Tuning a minibinder against an RHS repeat protein

The target, an RHS repeat protein from a Deltaproteobacteria bacterium, poses a problem of mixed chemistry. Its site combines helices bearing glutamates, arginines and leucines with strands and loops that offer backbone groups. A binder must negotiate both signs of charge while covering nonpolar surface and satisfying any polar atoms it buries.

Target sequence: MEETGLEVLLEELEMRYEYDATGRIAGTRNGGILPRFVLGRSREGCLWRFRVDLPAESLKAISRLAGREKGFPIETVGSPRPPERLVMIERLLSQNGVAARARREDVTRGGVSVAELWIID

Starting binder, 77 residues: MIEILKKIIKILKEILEPLFKIKKKLEKKLKKVKNSKNHDKELEEEIEEMIETVQYLIGAVAEKIFRTKKKLKKLEN

Predicted structure:
Amino acid sequence: MEETGLEVLLEELEMRYEYDATGRIAGTRNGGILPRFVLGRSREGCLWRFRVDLPAESLKAISRLAGREKGFPIETVGSPRPPERLVMIERLLSQNGVAARARREDVTRGGVSVAELWIID
Amino acid sequence: MIEILKKIIKILKEILEPLFKIKKKLEKKLKKVKNSKNHDKELEEEIEEMIETVQYLIGAVAEKIFRTKKKLKKLEN
């Protein structure tokens, strides 16, 4: 297997969402709600995406939090703990008056969890 | 063109491995700094900034590998 967890996340994000030229979420491929923010977490670290309509300057703090987020704890066999910085990301997104609460979706390959998505609509 | 893309993927994977190792070392150092009696907040923040930068690079290299692999698949079929 030549796939890293980051490559799996990239495939999953590509399959779920349509992106504009700057790499922001502009649409969904499954007809669902267009999320404001998605954080993908794998063993190799995190990837994240913002909705196209969010102001760039207000996202700087969120990008720093996401970029400092650890990947899956290698030493944990059970369910990994939620991303440590996710609560603060939720708070920053909630400042616009629309409540921000992340929901988790597992990403599996061959019945094995290899990554996860935390989605804020 | 196919052989060039395969070489690019190989080089990018070779760059990615040291980045993972650097990130691990920085995370270990961060843990030590956080646990020290003289909790140096400036050093802690500096290490966190380094981790952020390395993670950005890891993401960029991984994305380039992803895009290059897609281009290669189109050419091989």

All structures and binding outcomes here were computed, and none was measured. Each trial changed the working design, meaning the best binder up to that point, and was compared with it.

1. Here was the deal with E45Q+E48Y: it was predicted to bind worse. On the binder's second helix, E45 had formed a salt bridge with target R68, while E48 lay against that arginine and paired with target R85. Q45 made no lasting contact. Y48 hydrogen-bonded to target R85 and the R68 backbone and touched target K70, but the binder shifted. Neutralizing both acids beside these arginines probably cost more than the new contacts repaid.

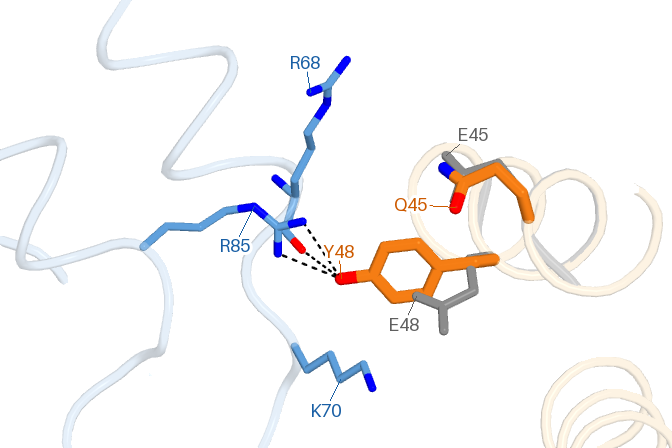
E48Y and E45Q near target R68, K70 and R85, with the old binder laid onto the new pose; in close-ups, old side chains are gray, new ones orange and target residues blue. Throughout, dashed lines are the polar contacts of just the one model drawn; only those that persist from model to model count as bonds in the text.

2. The thing to know about K23F+R67N was that it strengthened the predicted interaction. On the first helix, K23 had only grazed target E44 and G45, whereas F23 rested against both and against target G71. On the second, N67 gave up the arginine's salt bridge to target E14. Binder E27 and Q55 also gained hydrogen bonds to the target backbone. A flat ring plausibly suited this glycine-rich surface, though neither change was tested alone. Both were carried forward.

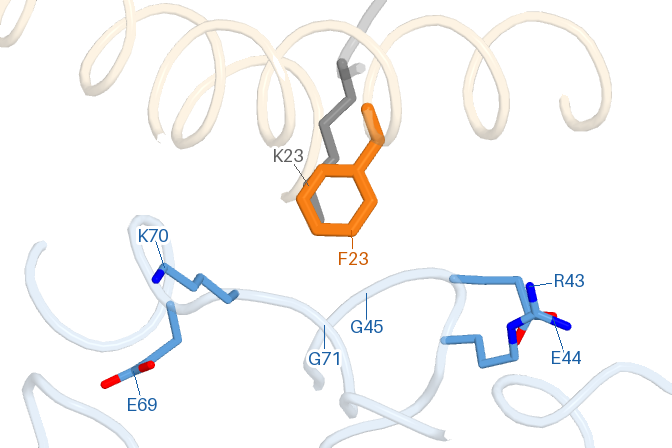
K23F beside target E44, G45 and G71.

3. E63D left the binder's modelled hold looser than the working design's. The shorter acid, on the second helix, kept the salt bridge to target R49, while binder F20 lost touch with target T4. Perhaps reaching the arginine with less side chain strained the fit, but the contacts did not settle this.

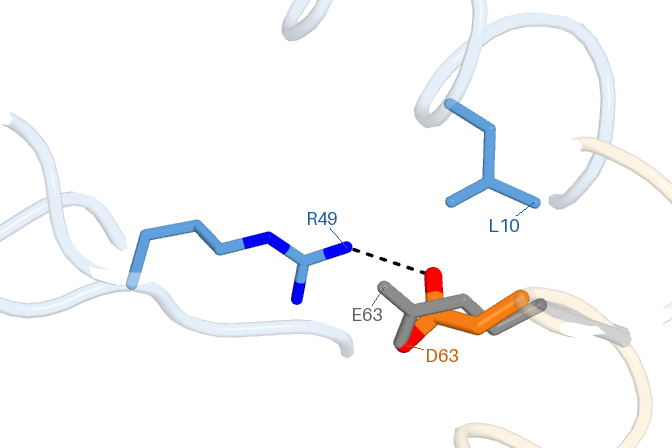
E63D with target L10 and R49.

4. I'd call I51A a loser for predicted binding. The second helix's I51 had lain against target R68; alanine merely brushed target G67, and binder F23 lost its packing too. An arginine has a nonpolar stem as well as a charged tip, and the isoleucine's bulk probably helped cover it.

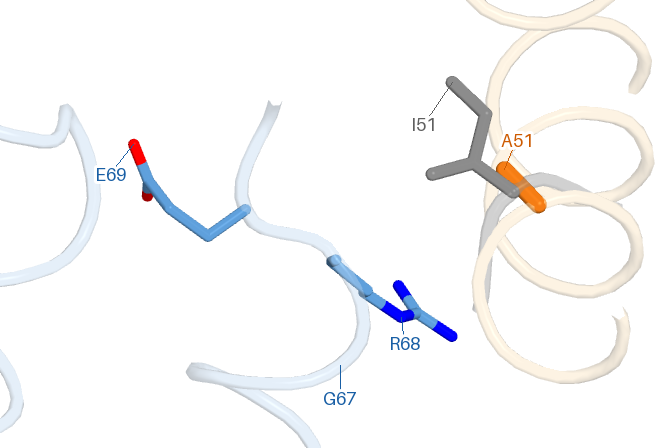
I51A near target G67, R68 and E69.

5. Variant E48R+Q55N, assessed against the target, showed a large loss in predicted affinity. No reliable binding arrangement emerged, so only the old contacts could guide interpretation. Binder E48 had paired with target R85, where an arginine would face its own charge. Binder Q55, also on the second helix, had hydrogen-bonded to the backbone of target C46, G67 and E69, which a shorter amide might not reach. Either change could have been responsible.

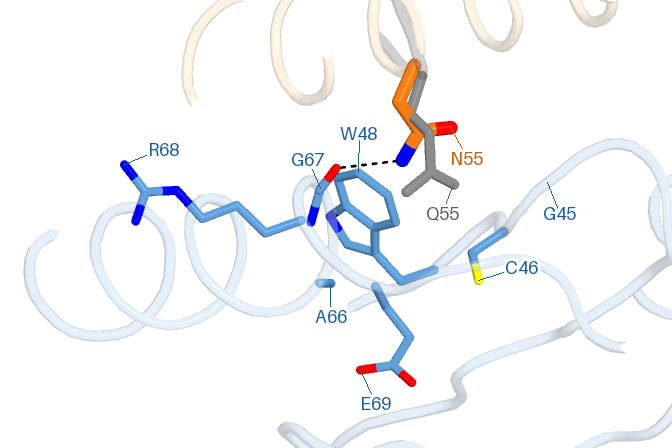
Q55N among target C46, W48, G67 and E69.

6. With E49D+Q55G, the deal was far worse predicted binding. The model could not place this variant with confidence. Binder E49 had only skimmed target R68, while glycine removed the entire Q55 side chain that bonded to the target backbone. Glycine also tends to destabilize helices, making Q55G the likelier culprit, though the pair did not prove it.

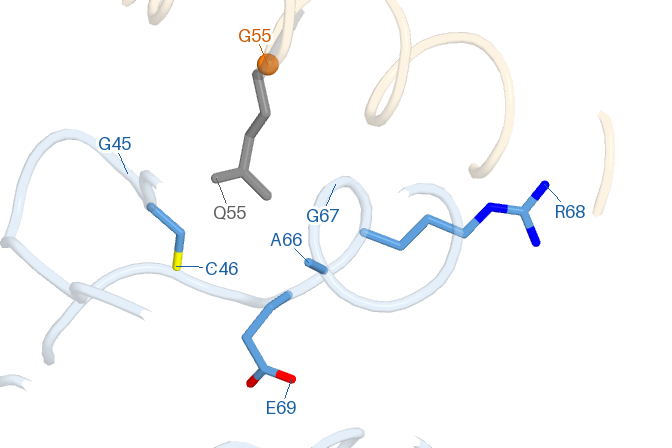
Q55G near target C46, G67 and E69.

7. The thing about F23E+K69E was that it greatly weakened the computed interaction. The complex no longer had a trustworthy geometry. Binder F23 had covered target E44, G45 and G71, and binder K69, on the second helix, had paired with target E7. Each change put an acid beside a target acid, so repulsion at either end was plausible.

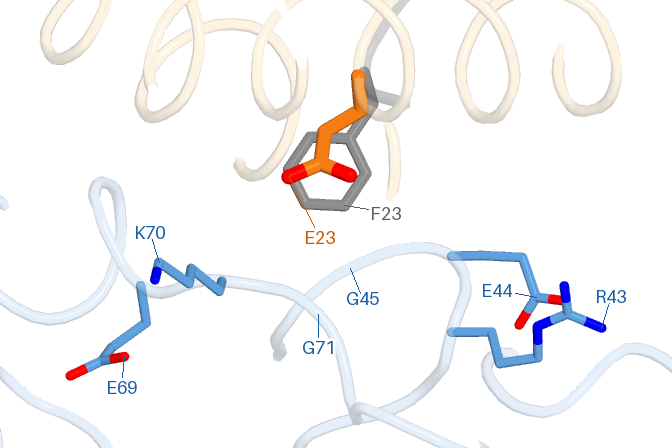
F23E, laid onto the earlier design's pose, near target E44, G45 and G71.

8. E52L left the predicted grip far looser. In the middle of the second helix, E52 had pressed against target R64 and G67 and formed salt bridges with target R64 and R68. The leucine variant found no convincing placement. Leucine could supply bulk but no charge, which suggested that these arginines needed an acidic partner.

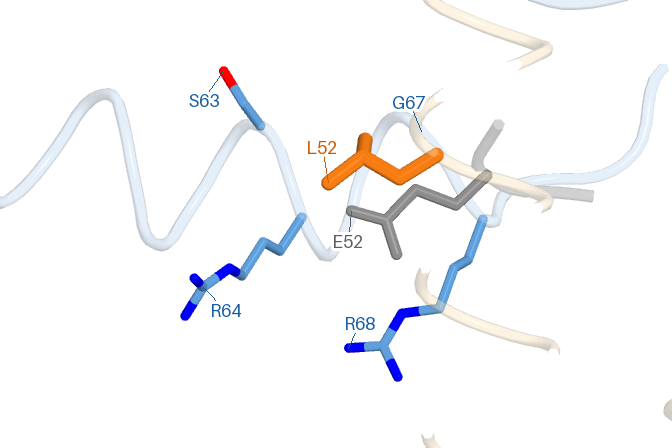
E52L beside target R64, G67 and R68.

9. I'd call F20P+E27V about neutral for predicted binding. On the first helix, F20 had touched target T4, L6 and E44, and proline retained only E44. V27 exchanged the glutamate's hydrogen bond to the target G71 backbone for packing against target K70. Gains and losses may have cancelled, so this did not establish that proline, usually a helix breaker, was harmless. The working design stayed unchanged.

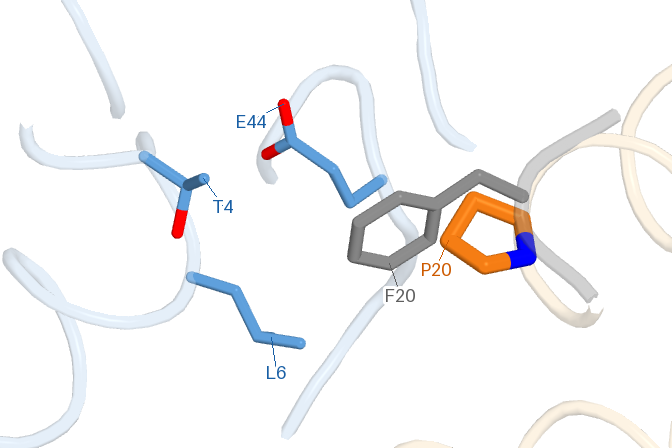
F20P with target T4, L6 and E44.

10. Variant E27F, assessed against the target, showed a gain in predicted affinity. The hydrogen bond to the target G71 backbone gave way to a ring resting on target K70, whose long hydrocarbon stem offered a reasonable partner. Binder Q55 additionally settled against target C46 and W48, while binder F23 lost its packing. The benefit may therefore have included a small reseating of the interface. F27 joined F23 and N67 in the working design.

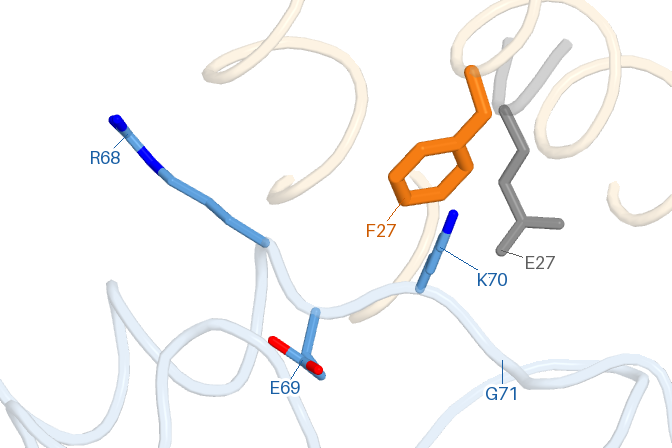
E27F near target E69, K70 and G71.

11. Here was the deal with G59S+E63R: it was expected to bind far worse. No dependable model of the complex resulted. Binder G59, on the second helix, had made only glancing contact with target L47, and serine might have crowded that spot. E63R replaced the acid paired with target R49 by a like charge, an evident hazard, although the two effects were not separated.

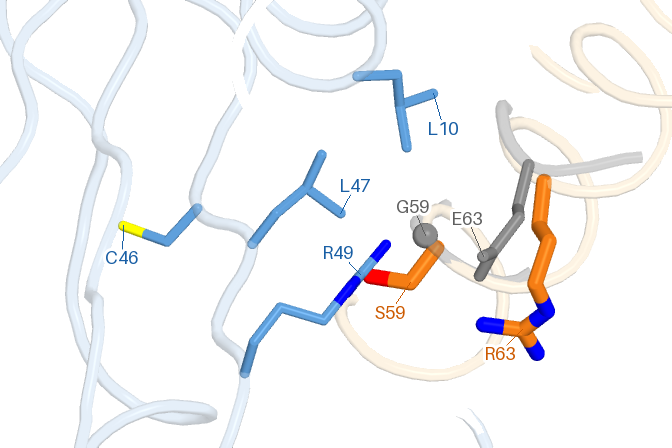
E63R and G59S, laid onto the earlier design's pose, with target L10, L47 and R49.

12. The thing to know about K24W+F27Y was that it sharply weakened the modelled interaction. The binder's position became uncertain. Its K24, on the first helix, had made no persistent target contact, while its F27 had leaned on target K70. The bulky tryptophan or the added hydroxyl might have disturbed the fit, but the old contacts offered no clear explanation.

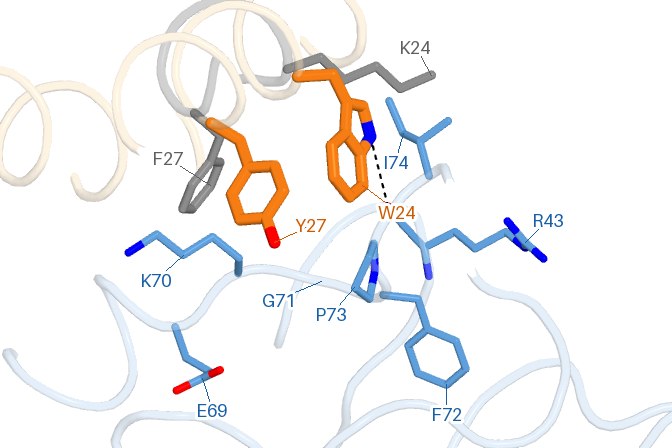
F27Y and K24W by target K70, G71, F72 and P73.

13. Q55N left the computed hold far looser than the working design's. Binder Q55 had been packing against target C46 and W48 as well as bonding to the backbone of target C46, G67 and E69. Asparagine kept the amide but was one methylene shorter, and the variant could not be docked convincingly. This isolated change pointed to reach: backbone partners cannot swing toward a short side chain as a lysine might.

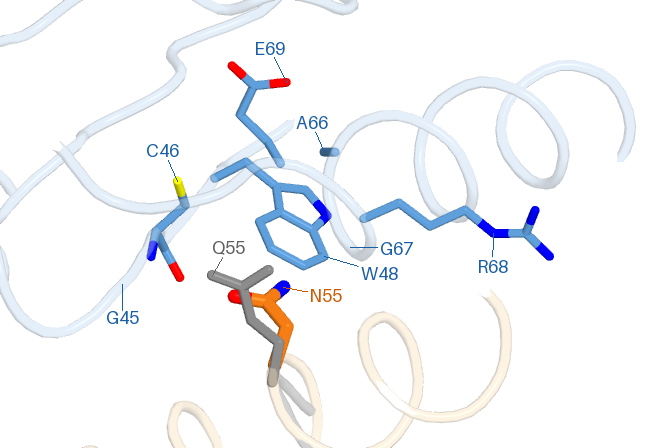
Q55N, laid onto the earlier design's pose, among target C46, W48, G67 and E69.

14. I'd call E63S a heavy loser for predicted binding. Serine had neither the charge nor the length of the glutamate paired with target R49, and no credible arrangement was found. Beside the milder setback with aspartate in trial 3, this suggested that charge mattered greatly and that length refined the fit.

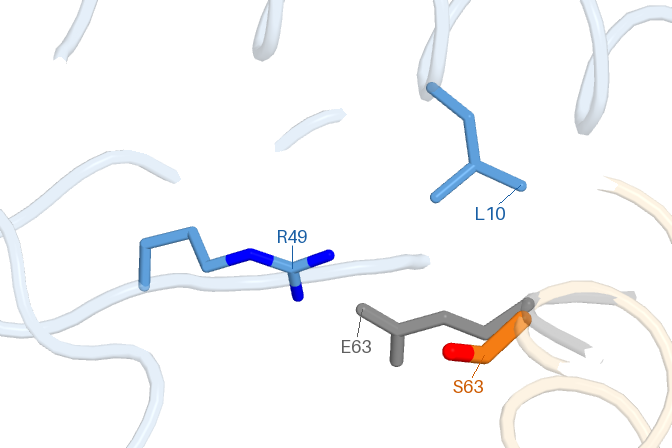
E63S, laid onto the earlier design's pose, near target L10 and R49.

15. Variant F27Y+Q55N showed a steep drop in computed affinity. It altered both the ring on target K70 and the amide that reached the target backbone, and the model settled on no reliable complex. Q55N alone had done comparable damage, so this trial revealed little about tyrosine at binder position 27.

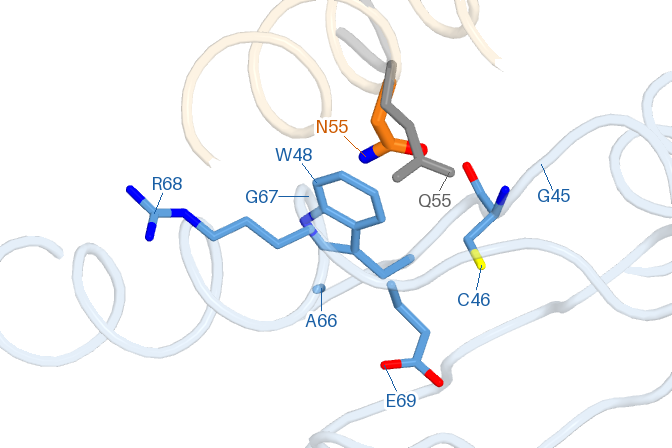
Q55N, laid onto the earlier design's pose, with target G45, C46, G67 and E69.

16. The deal with E52D+K70H was far worse predicted binding. The binder adopted a different pose, in which D52 had lost the salt bridges to target R64 and R68 and only grazed target K70. The binder's own K70, late in the second helix, had paired with target E14; H70 instead hydrogen-bonded to it and touched target Y19. Weakening charge pairs at two separate places probably let the helix move.

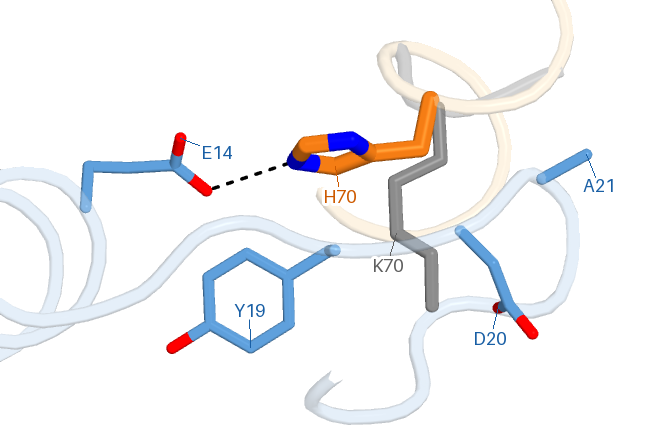
K70H near target E14 and Y19, with the old binder laid onto the new pose.

17. The thing about E63D+K70E was that it severely weakened the predicted interaction. The binding geometry was left unresolved. One change shortened the partner of target R49, and the other turned the partner of target E14 into a like charge. E63D alone had been less damaging in an earlier working design, so the charge reversal probably added to the harm.

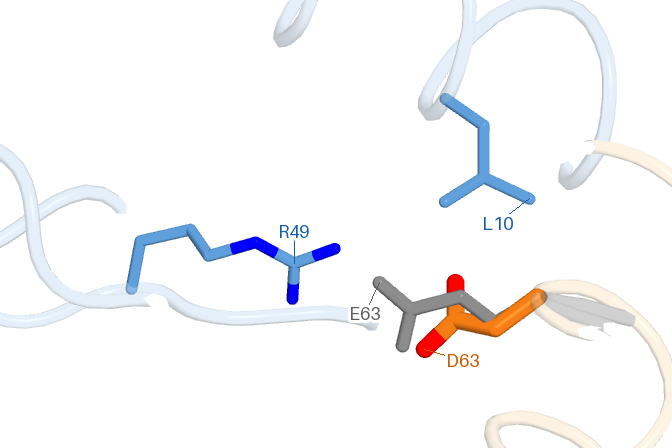
E63D, laid onto the earlier design's pose, beside target L10 and R49.

18. F66Y left the modelled hold about as it was. Like the phenylalanine on the second helix, tyrosine lay across target L10, E11 and E14, and its hydroxyl added a hydrogen bond to E14. Binder Y56, meanwhile, lost contact with target W48. A new hydrogen bond may bring little when it merely replaces bonds to water. F66 was retained.

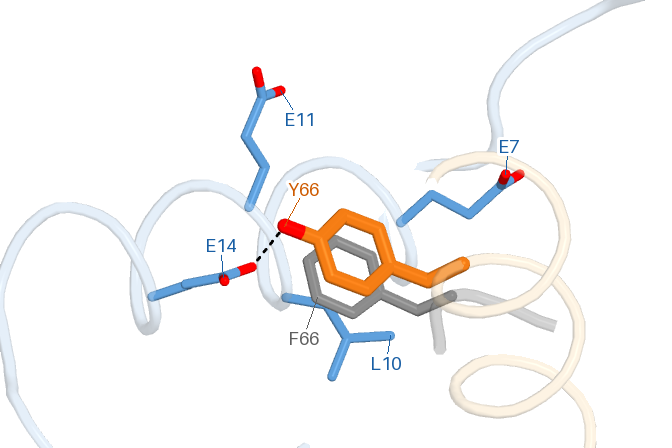
F66Y against target L10, E11 and E14.

19. I'd call Q55I a major loser for predicted binding. Isoleucine offered nonpolar bulk for target C46 and W48 but could not hydrogen-bond to the target backbone, and the variant had no well-defined placement. Together with the asparagine result, this implied that the position needed both length and a polar tip.

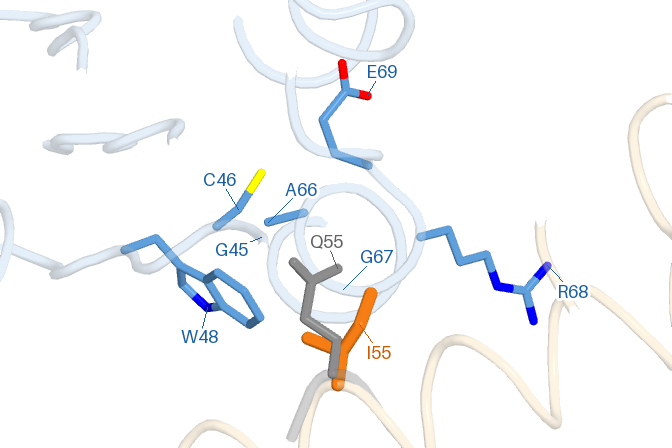
Q55I, laid onto the earlier design's pose, among target C46, W48, G67 and E69.

The best design overall came from trial 10 and carried K23F+E27F+R67N. It was predicted to bind far better than the starting binder, with a confidently modelled interface.

Final sequence: MIEILKKIIKILKEILEPLFKIFKKLFKKLKKVKNSKNHDKELEEEIEEMIETVQYLIGAVAEKIFNTKKKLKKLEN

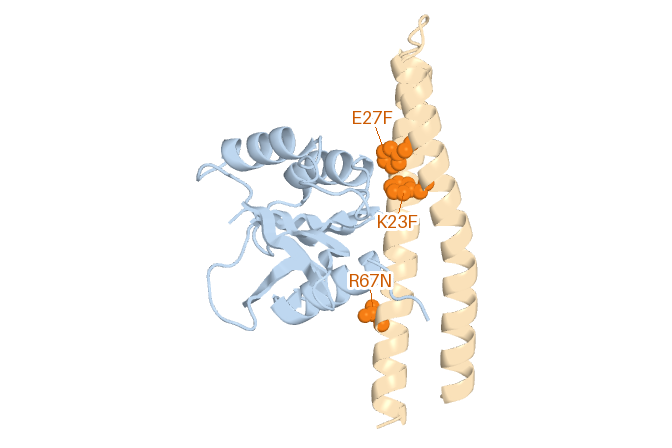
The whole final complex, with the target pale blue, the binder pale orange and side chains that differ from the start as orange spheres.

For this target, the predictions favored a second helix matched to the charges along the site. Binder E45, E48 and E52 faced target R64, R68 and R85, binder E63 met target R49, and binder K69 and K70 met target E7 and E14. Single changes most directly supported glutamate at 52 and 63, glutamine at 55 for the target backbone, and nonpolar bulk at 51 against target R68. Either phenylalanine or tyrosine served at 66, over target L10.

On the first helix, the predictions favored phenylalanine at 27 against target K70. The case for F23 was less certain, since it arrived with N67 and later lost its packing. The changes to avoid were shortening or neutralizing the key glutamates, trimming I51, replacing Q55 with a shorter or nonpolar residue and, judging from paired changes, reversing a charge in an existing salt bridge.